Target, a methyltransferase from Weizmannia acidilactici: MGWTTDLPKTLANIFGYLKPVGTFIFSWEHPFYSRIAYNGKQFIMKESYHDEEPLQKESWHGVPIVMHQRKISTFVNELIRHGFIIENMVEEFFGETDTNSNPNEWYVSQKAALVPPTIIFKASKPQ

Starting nanobody, numbered sequentially along the chain: QVQLVESGGGLVQPGRSLRLSCAASGYTLIFIPMAWYRQAPGKQRELVASIFGSGSTNYADSVKGRFTISRDNGKNTVYLQMNSLKPEDTAVYYCNVPHLGYWGQGTQVTVSS

The two are predicted to dock like this:
């Protein structure tokens, strides 16, 4: 099931599910990471950060998905609008570096060194 | 706050299979990246496989084609299916949430004739 189409409904359901002071941790592909591509020479912005229109993408496993390209402020403001307290946000890739020289993946590794691949929110329901 | 508990390790003969499980409890985890690492005696801990919220996976070259990482939607559980096991796969296997630094206690896998 893709979580790509209805962020407000998803957050409303989580809010209803959580007990008071309940905490959840939510992850998404980082909005900058999803908009940057390698053109054979350098990493470029292939799409405007301001564009939140859905994109049809073929997944890594060949299954088509629709991906909503959202800004960080969209995630933050939707969490706030649904009554969550944002406890923490993480943009960095923690800790380990695969030092293998896999030529098929080197530019993905270099991309992650420049732009965080993931954004993570820790949020809670108030009392 | 997040507790990770691995299970499914054991002693098996080469060529056999094991399935490891990692159950997460505490916070509700939504689309969180999860990973399996292993550490053999006298060696550094190494990444074995990872799975992202999107379902995308990565594997160490030494396990590609033999190991499969998967997750169970709704159970907060990640699995590592290990097929065609070799003595070189002998290690303690750890479940990890990479971006948050949570680690399990580990489960021993021993592949020996």
């Amino acid at each position: 099931m893709g979580w790509t189409t209805d962020l407000p409904k998803t957050l409303a359901n989580i809010f209803g599910y959580l007990k008071p002071v309940g905490t959840f941790i939510f992850s998404w592909e980082h909005p900058f990471y999803s908009r940057i591509a390698y053109n054979g020479k350098q990493f470029i912005m292939k799409e405007s950060y301001h564009d939140e229109e859905p994109l049809q993408k073929e997944s890594w496993h060949g299954v088509p998905i629709v991906m909503h390209q959202r800004k960080i402020s969209t995630f933050v403001n939707e969490l706030i609008r649904h009554g969550f307290i944002i406890e923490n946000m993480v943009e960095e890739f923690f800790g380990e570096t695969d030092t293998n020289s896999n030529p098929n993946e080197w530019y993905v590794s270099q991309k992650a060194a420049l732009v965080p691949p993931t954004i993570i929110f820790k949020a809670s329901k108030p009392q | 706050q997040v507790q990770l508990v691995e299970s499914g390790g054991g002693l098996v003969q080469p060529g056999r299979s094991l399935r490891l499980s990692c159950a997460a409890s505490g916070y509700t985890l939504i689309f969180i990246p999860m990973a399996w690492y292993r550490q053999a005696p006298g060696k550094q801990r190494e990444l074995v496989a990872s799975i992202f919220g999107s379902g995308s996976t990565n594997y160490a070259d030494s396990v590609k084609g033999r190991f499969t990482i998967s997750r169970d939607n709704g159970k907060n559980t990640v699995y590592l299916q290990m097929n065609s096991l070799k003595p070189e796969d002998t290690a303690v296997y750890y479940c990890n949430v990479p971006h948050l630094g949570y680690w399990g206690q580990g489960t021993q896998v021993t592949v020996s004739s």

All structures and binding effects described here are computed, and none was measured in an experiment.

## Variant 1

What happens when Y27F removes a hydroxyl from the binder's CDR1?

Prediction: The variant underperforms the starting design in silico. Neither has a reliably modelled position on the target, so contacts cannot explain the difference. The starting design is the current lead.

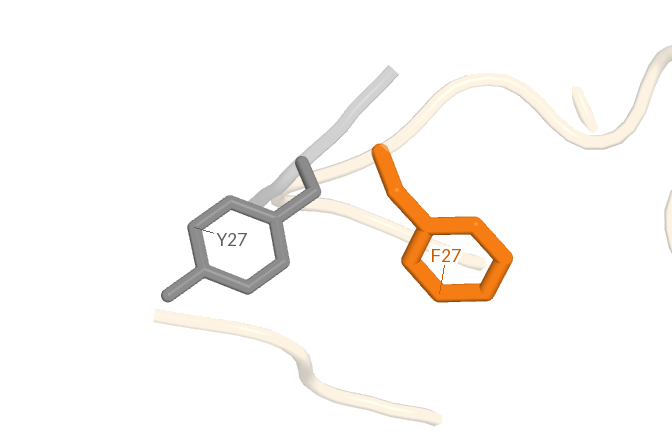
Y27F, with the old binder laid onto the new pose and no target residue near enough to draw; close-ups show old side chains in gray, new ones in orange and target residues in blue. Each close-up shows one of several predicted models, with close polar atoms joined by dashes; the text follows the consensus of the predictions, so the two can differ.

## Variant 2

How does the CDR1 combination Y27L/I32R/P33S fare?

Prediction: It gives a predicted loss. The variant shrinks an aromatic residue, adds a positive charge and replaces a rigid proline. Its placement is again uncertain, and no single mutation can be blamed.

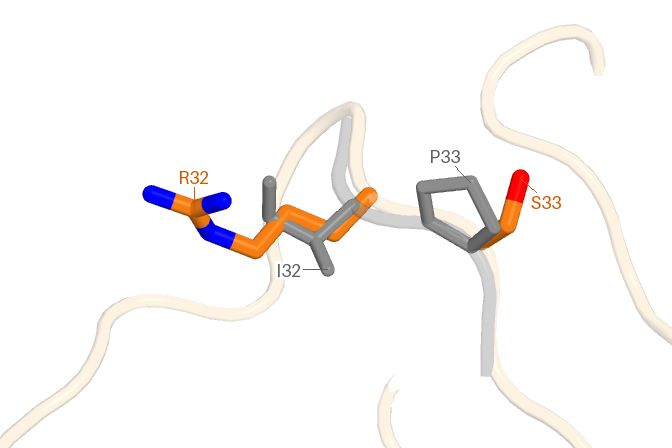
I32R and P33S, with the old binder laid onto the new pose and no target residue within drawing range.

## Variant 3

What comes of I30D, which makes a hydrophobic CDR1 position acidic?

Prediction: The result is a predicted loss. Aspartate is costly to bury without a polar partner, but with no dependable pose before or after, that explanation is tentative.

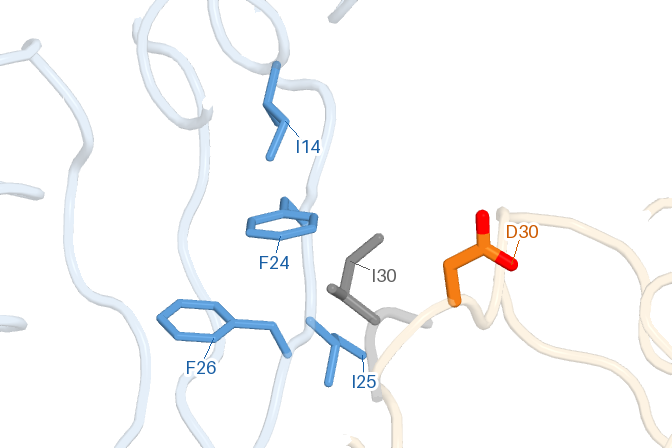
I30D with target I14, F24, I25 and F26.

## Variant 4

How does H99F in CDR3 compare with the current lead?

Prediction: It outperforms the starting design in silico and becomes the current lead. The complex now has a well-defined pose, with binder F99 resting against target V90, E92 and F93. A nonpolar ring probably suits this largely hydrophobic patch better than the more polar histidine.

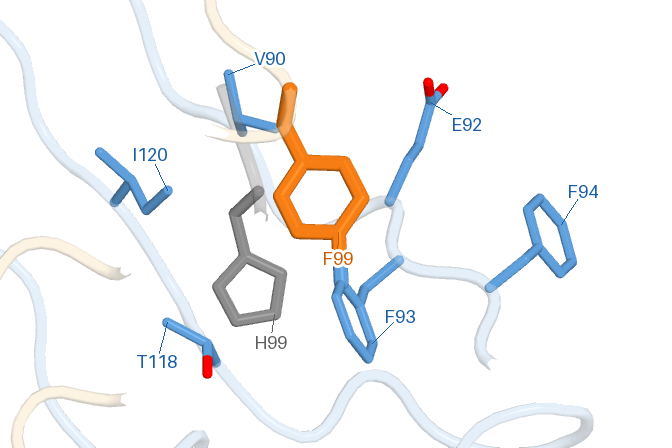
H99F with target V90, E92, F93, F94, T118 and I120.

## Variant 5

What does F99N do at the same position?

Prediction: It brings a predicted loss, so F99 stays. The phenylalanine lies on target V90, E92 and F93, whereas asparagine leaves the binder's placement uncertain. Together with the histidine result, this suggests that the site favors a large nonpolar side chain.

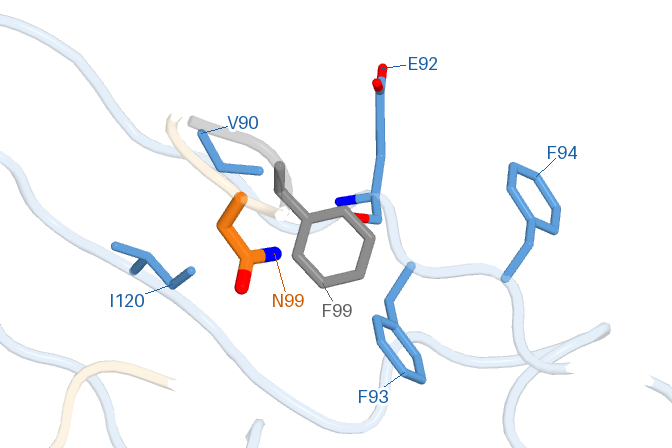
F99N laid onto the earlier design's pose, with target V90, E92, F93, F94 and I120.

## Variant 6

What is the effect of Y102R in CDR3?

Prediction: This variant underperforms in silico. Binder Y102 forms a hydrogen bond with target K122, and with arginine no reliable pose remains. Bringing a positive charge toward that lysine may be unfavorable.

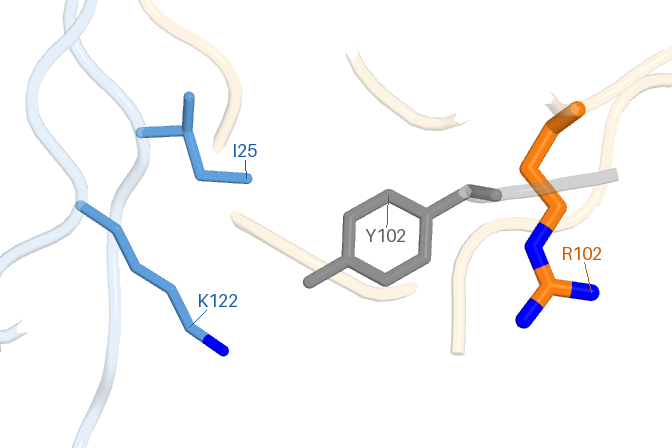
Y102R with target I25 and K122.

## Variant 7

How does I30L, an exchange of isomers in CDR1, turn out?

Prediction: It yields a predicted gain and joins H99F in the current lead. Both residues form backbone hydrogen bonds with target I25 and S27 and touch F26, but leucine also reaches W3 and F24. Branching farther from the backbone may fit this aromatic cluster better, and such surroundings would also disfavor aspartate. The pose shifts as well: binder L47 meets target F94, while binder Y27 leaves target K122.

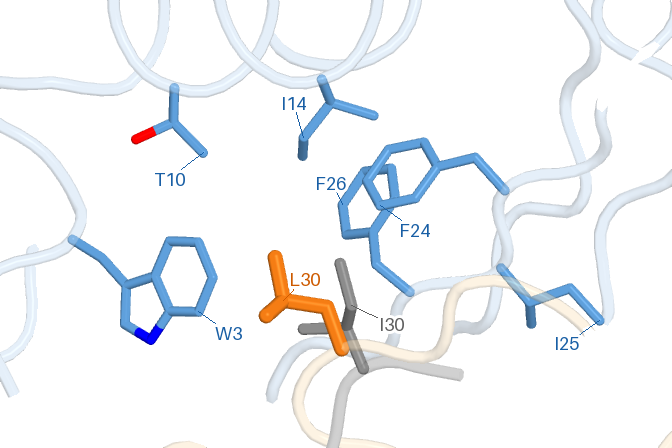
I30L with target W3, T10, I14, F24, I25 and F26.

## Variant 8

What follows when Y27S puts a small polar residue in CDR1?

Prediction: A predicted loss follows. Tyrosine covers target T23 and I25, while serine touches only T23, forming a hydrogen bond there. As the pose moves, binder Y102 gains a hydrogen bond to target K122, but binder L47 loses target F94 and binder F52 loses target W106 and Y107. The new bonds apparently do not repay the lost packing.

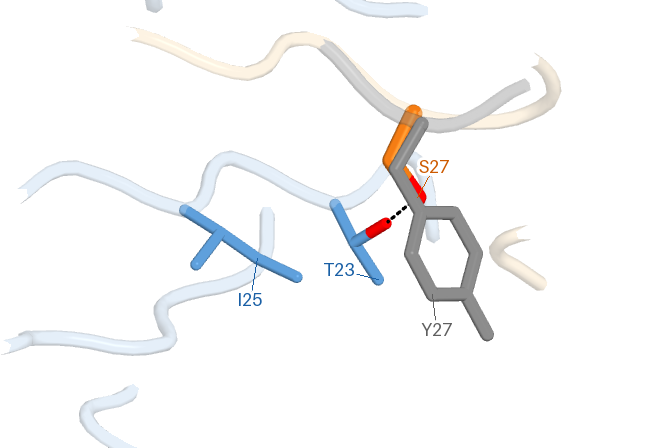
Y27S with target T23 and I25.

## Variant 9

How does L29T in CDR1 fare?

Prediction: It underperforms the current lead in silico. Leucine sits against target I25, which the shorter, more polar threonine only grazes. The pose shifts, separating binder L47, F52 and F99 from target F94, W106 and T118, respectively. L29 may therefore help hold the wider interface in place.

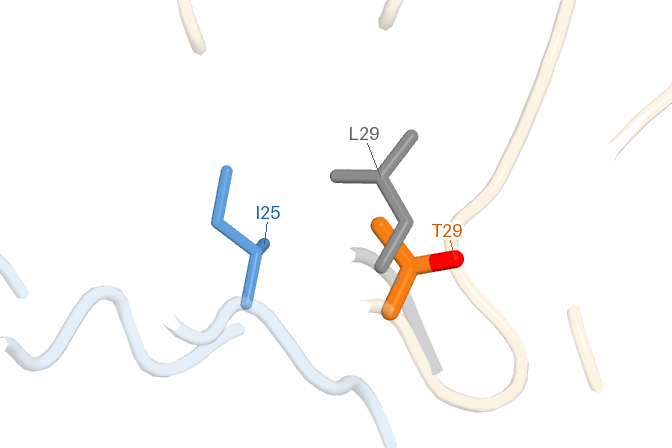
L29T with target I25.

## Variant 10

What happens when F31G removes a CDR1 side chain?

Prediction: The outcome is a predicted loss. Phenylalanine leans on target W3, whereas glycine only brushes target S27, and binder F99 also loses target T118 and I120. Lost side-chain contact or a more flexible loop could be responsible.

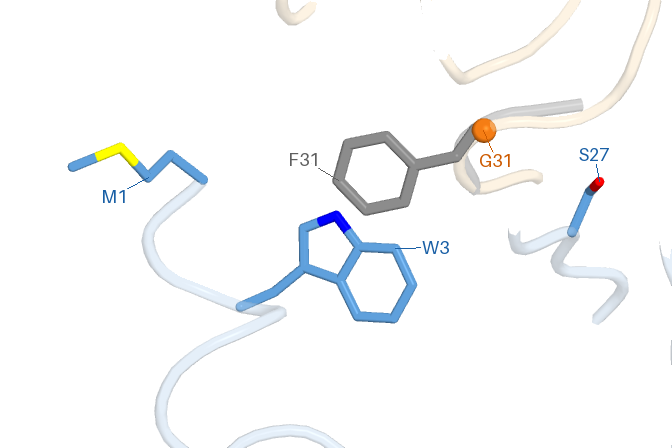
F31G with target M1, W3 and S27.

## Variant 11

What does S54D in CDR2 do?

Prediction: It causes a large predicted loss. Serine makes only faint contact with target E29, M67 and W106, yet with aspartate the binder has no dependable pose. Repulsion from the acidic E29 is a plausible cause.

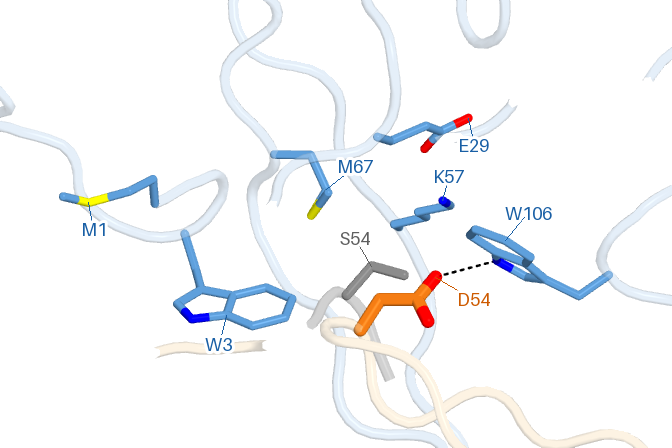
S54D with target M1, W3, E29, K57, M67 and W106.

## Variant 12

How does N58L in CDR2 compare with the current lead?

Prediction: It delivers a large predicted gain and is carried forward with H99F/I30L. Asparagine touches target Y107, and leucine keeps that contact while adding target F94. A nonpolar side chain probably suits these aromatic rings better than an amide, enough to outweigh binder F99 losing target V90.

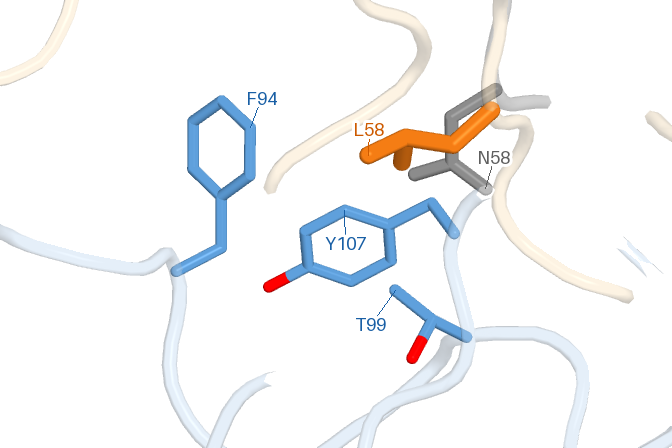
N58L with target F94, T99 and Y107.

## Variant 13

What comes of L29I/T57I/Y102S, spread across all three CDRs?

Prediction: The combination underperforms by a wide margin in silico. Binder I29 still rests on target I25. Binder position 57 loses its faint touch on target Y107, and position 102 its light contact with target I25 and K122.

Elsewhere, binder F31 and P33 engage target S27 and binder S54 meets target E29, but binder T28, I32 and L47 lose target F24, I25 and F94, respectively. Reduced hydrophobic packing may matter, though no mutation can be singled out.

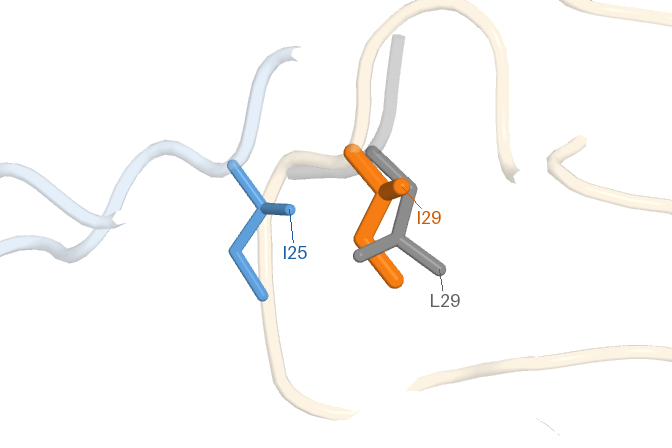
L29I with target I25.

## Variant 14

What is the effect of Y27G/F52V/S56D in CDR1 and CDR2?

Prediction: A large predicted loss results. Binder position 27 goes from covering target T23 and I25 to skimming T23. Binder F52 spans target F94, W106, Y107 and T118, but valine scarcely reaches T118. Binder position 56 loses target W106.

The shifted pose adds hydrogen bonds from binder N73 and Y102 to target H61 and K122. Binder F99 trades target T118 and I120 for V90, and binder L58 leaves target Y107. Removing the aromatic side chains is probably costly, but the mutations' separate effects are unknown.

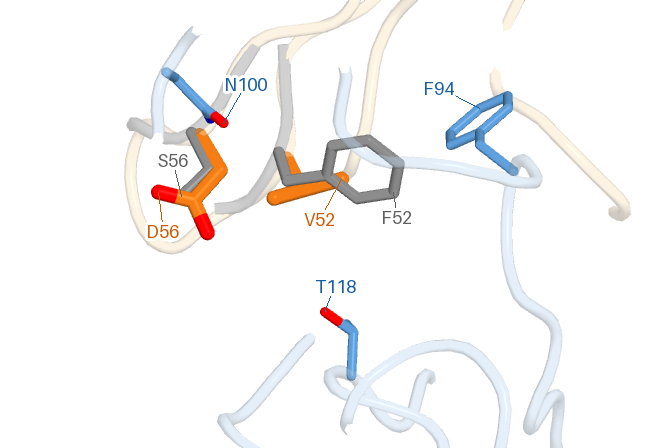
F52V and S56D, with the old binder laid onto the new pose, near target F94, N100 and T118.

## Variant 15

How does T57L in CDR2 fare?

Prediction: It performs about the same in silico, and the current lead is kept. Threonine and leucine alike only graze target Y107, so the added nonpolar surface seems to find little to cover.

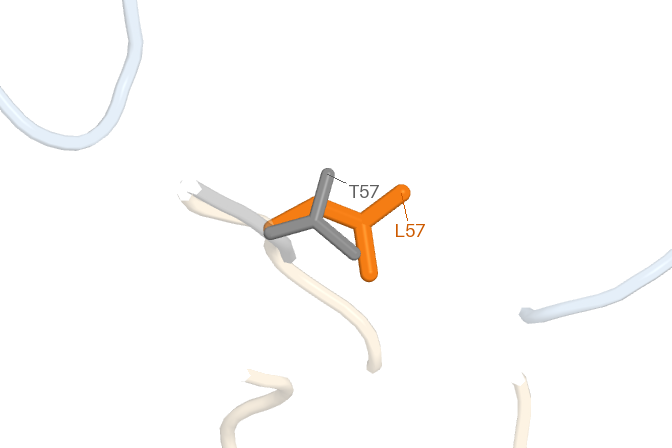
T57L, with no target residue near enough to draw.

## Variant 16

What does T28I in CDR1 do?

Prediction: There is little predicted change, and T28 is retained. Both residues touch target F24 and form backbone hydrogen bonds with T23 and I25. Isoleucine also reaches target Y17 and L18, and the contacts do not explain why this brings no benefit.

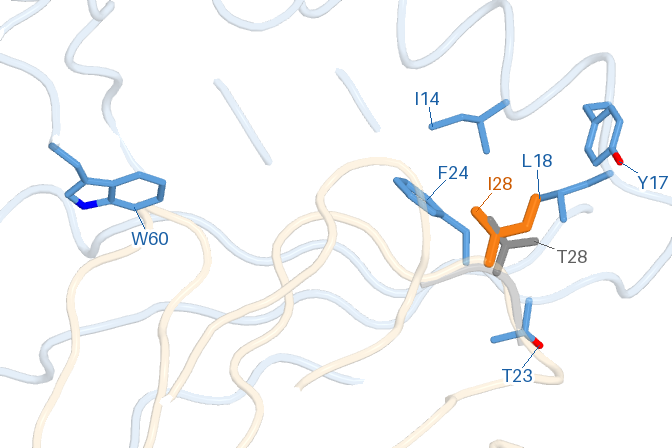
T28I with target I14, Y17, L18, T23, F24 and W60.

## Variant 17

How does F31D/S54Q/T57L in CDR1 and CDR2 turn out?

Prediction: It outperforms the current lead in silico and replaces it. Like F31 in that lead, binder D31 rests on target W28, but it adds a hydrogen bond to the backbone of target M1 and another from its own backbone to target S27. Binder L30 also gains target M1.

Where binder S54 only brushes target E29 and K57, the longer, neutral Q54 lies against target W28, E29 and M67. Binder position 57 still grazes target Y107. Since T57L alone changes little, F31D and S54Q are the likelier contributors, but neither is tested alone.

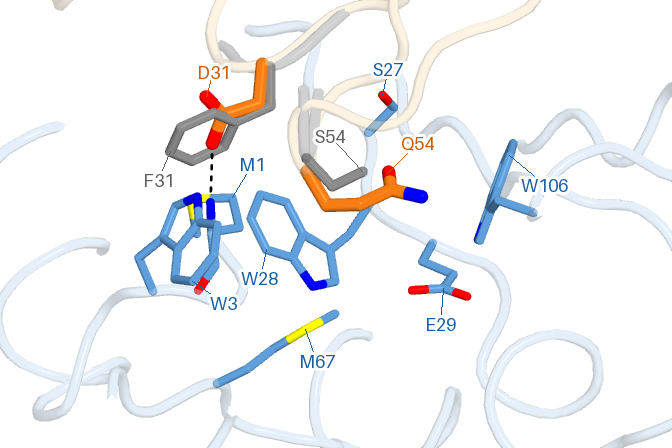
F31D and S54Q with target M1, W3, S27, W28, E29, M67 and W106.

## Final design

The best design carries I30L/F31D/S54Q/T57L/N58L/H99F. It shows a large predicted gain over the start and has a confidently modelled interface.

Final nanobody: QVQLVESGGGLVQPGRSLRLSCAASGYTLLDIPMAWYRQAPGKQRELVASIFGQGSLLYADSVKGRFTISRDNGKNTVYLQMNSLKPEDTAVYYCNVPFLGYWGQGTQVTVSS

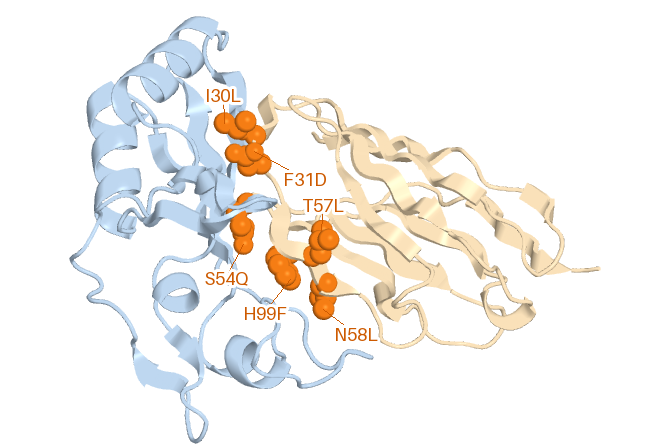
The whole complex, with the target in pale blue, the binder in pale orange and side chains that differ from the start as orange spheres.

## What the predictions favor

Along the target's T23–S27 strand, the predictions favor backbone pairing through binder positions 28, 30 and 31, supported by tyrosine at 27 and leucines at 29 and 30. Position 31 appears to need a side chain, though not necessarily an aromatic one.

Around target F93, F94, W106, Y107 and I120, they favor large nonpolar residues. Binder L58 and F99 have the most direct support, while F52 is implicated by its broad contacts and a combined variant. Beside target E29, neutral glutamine at binder position 54 fits the best design. Binder positions 28 and 57 gain little from added hydrophobic bulk.

The binder's framework also contributes contacts, including L47 on target F94, D61 and S62 hydrogen-bonded to target D98, and a salt bridge from K64 to target E105. These positions are never varied, so it is unknown whether the like charges of binder E46 and D61 near target D98 carry a cost.

The predictions disfavor small or polar replacements at binder positions 27, 29 and 99, glycine at 31, aspartate at 30 or 54, and arginine at 102 beside target K122.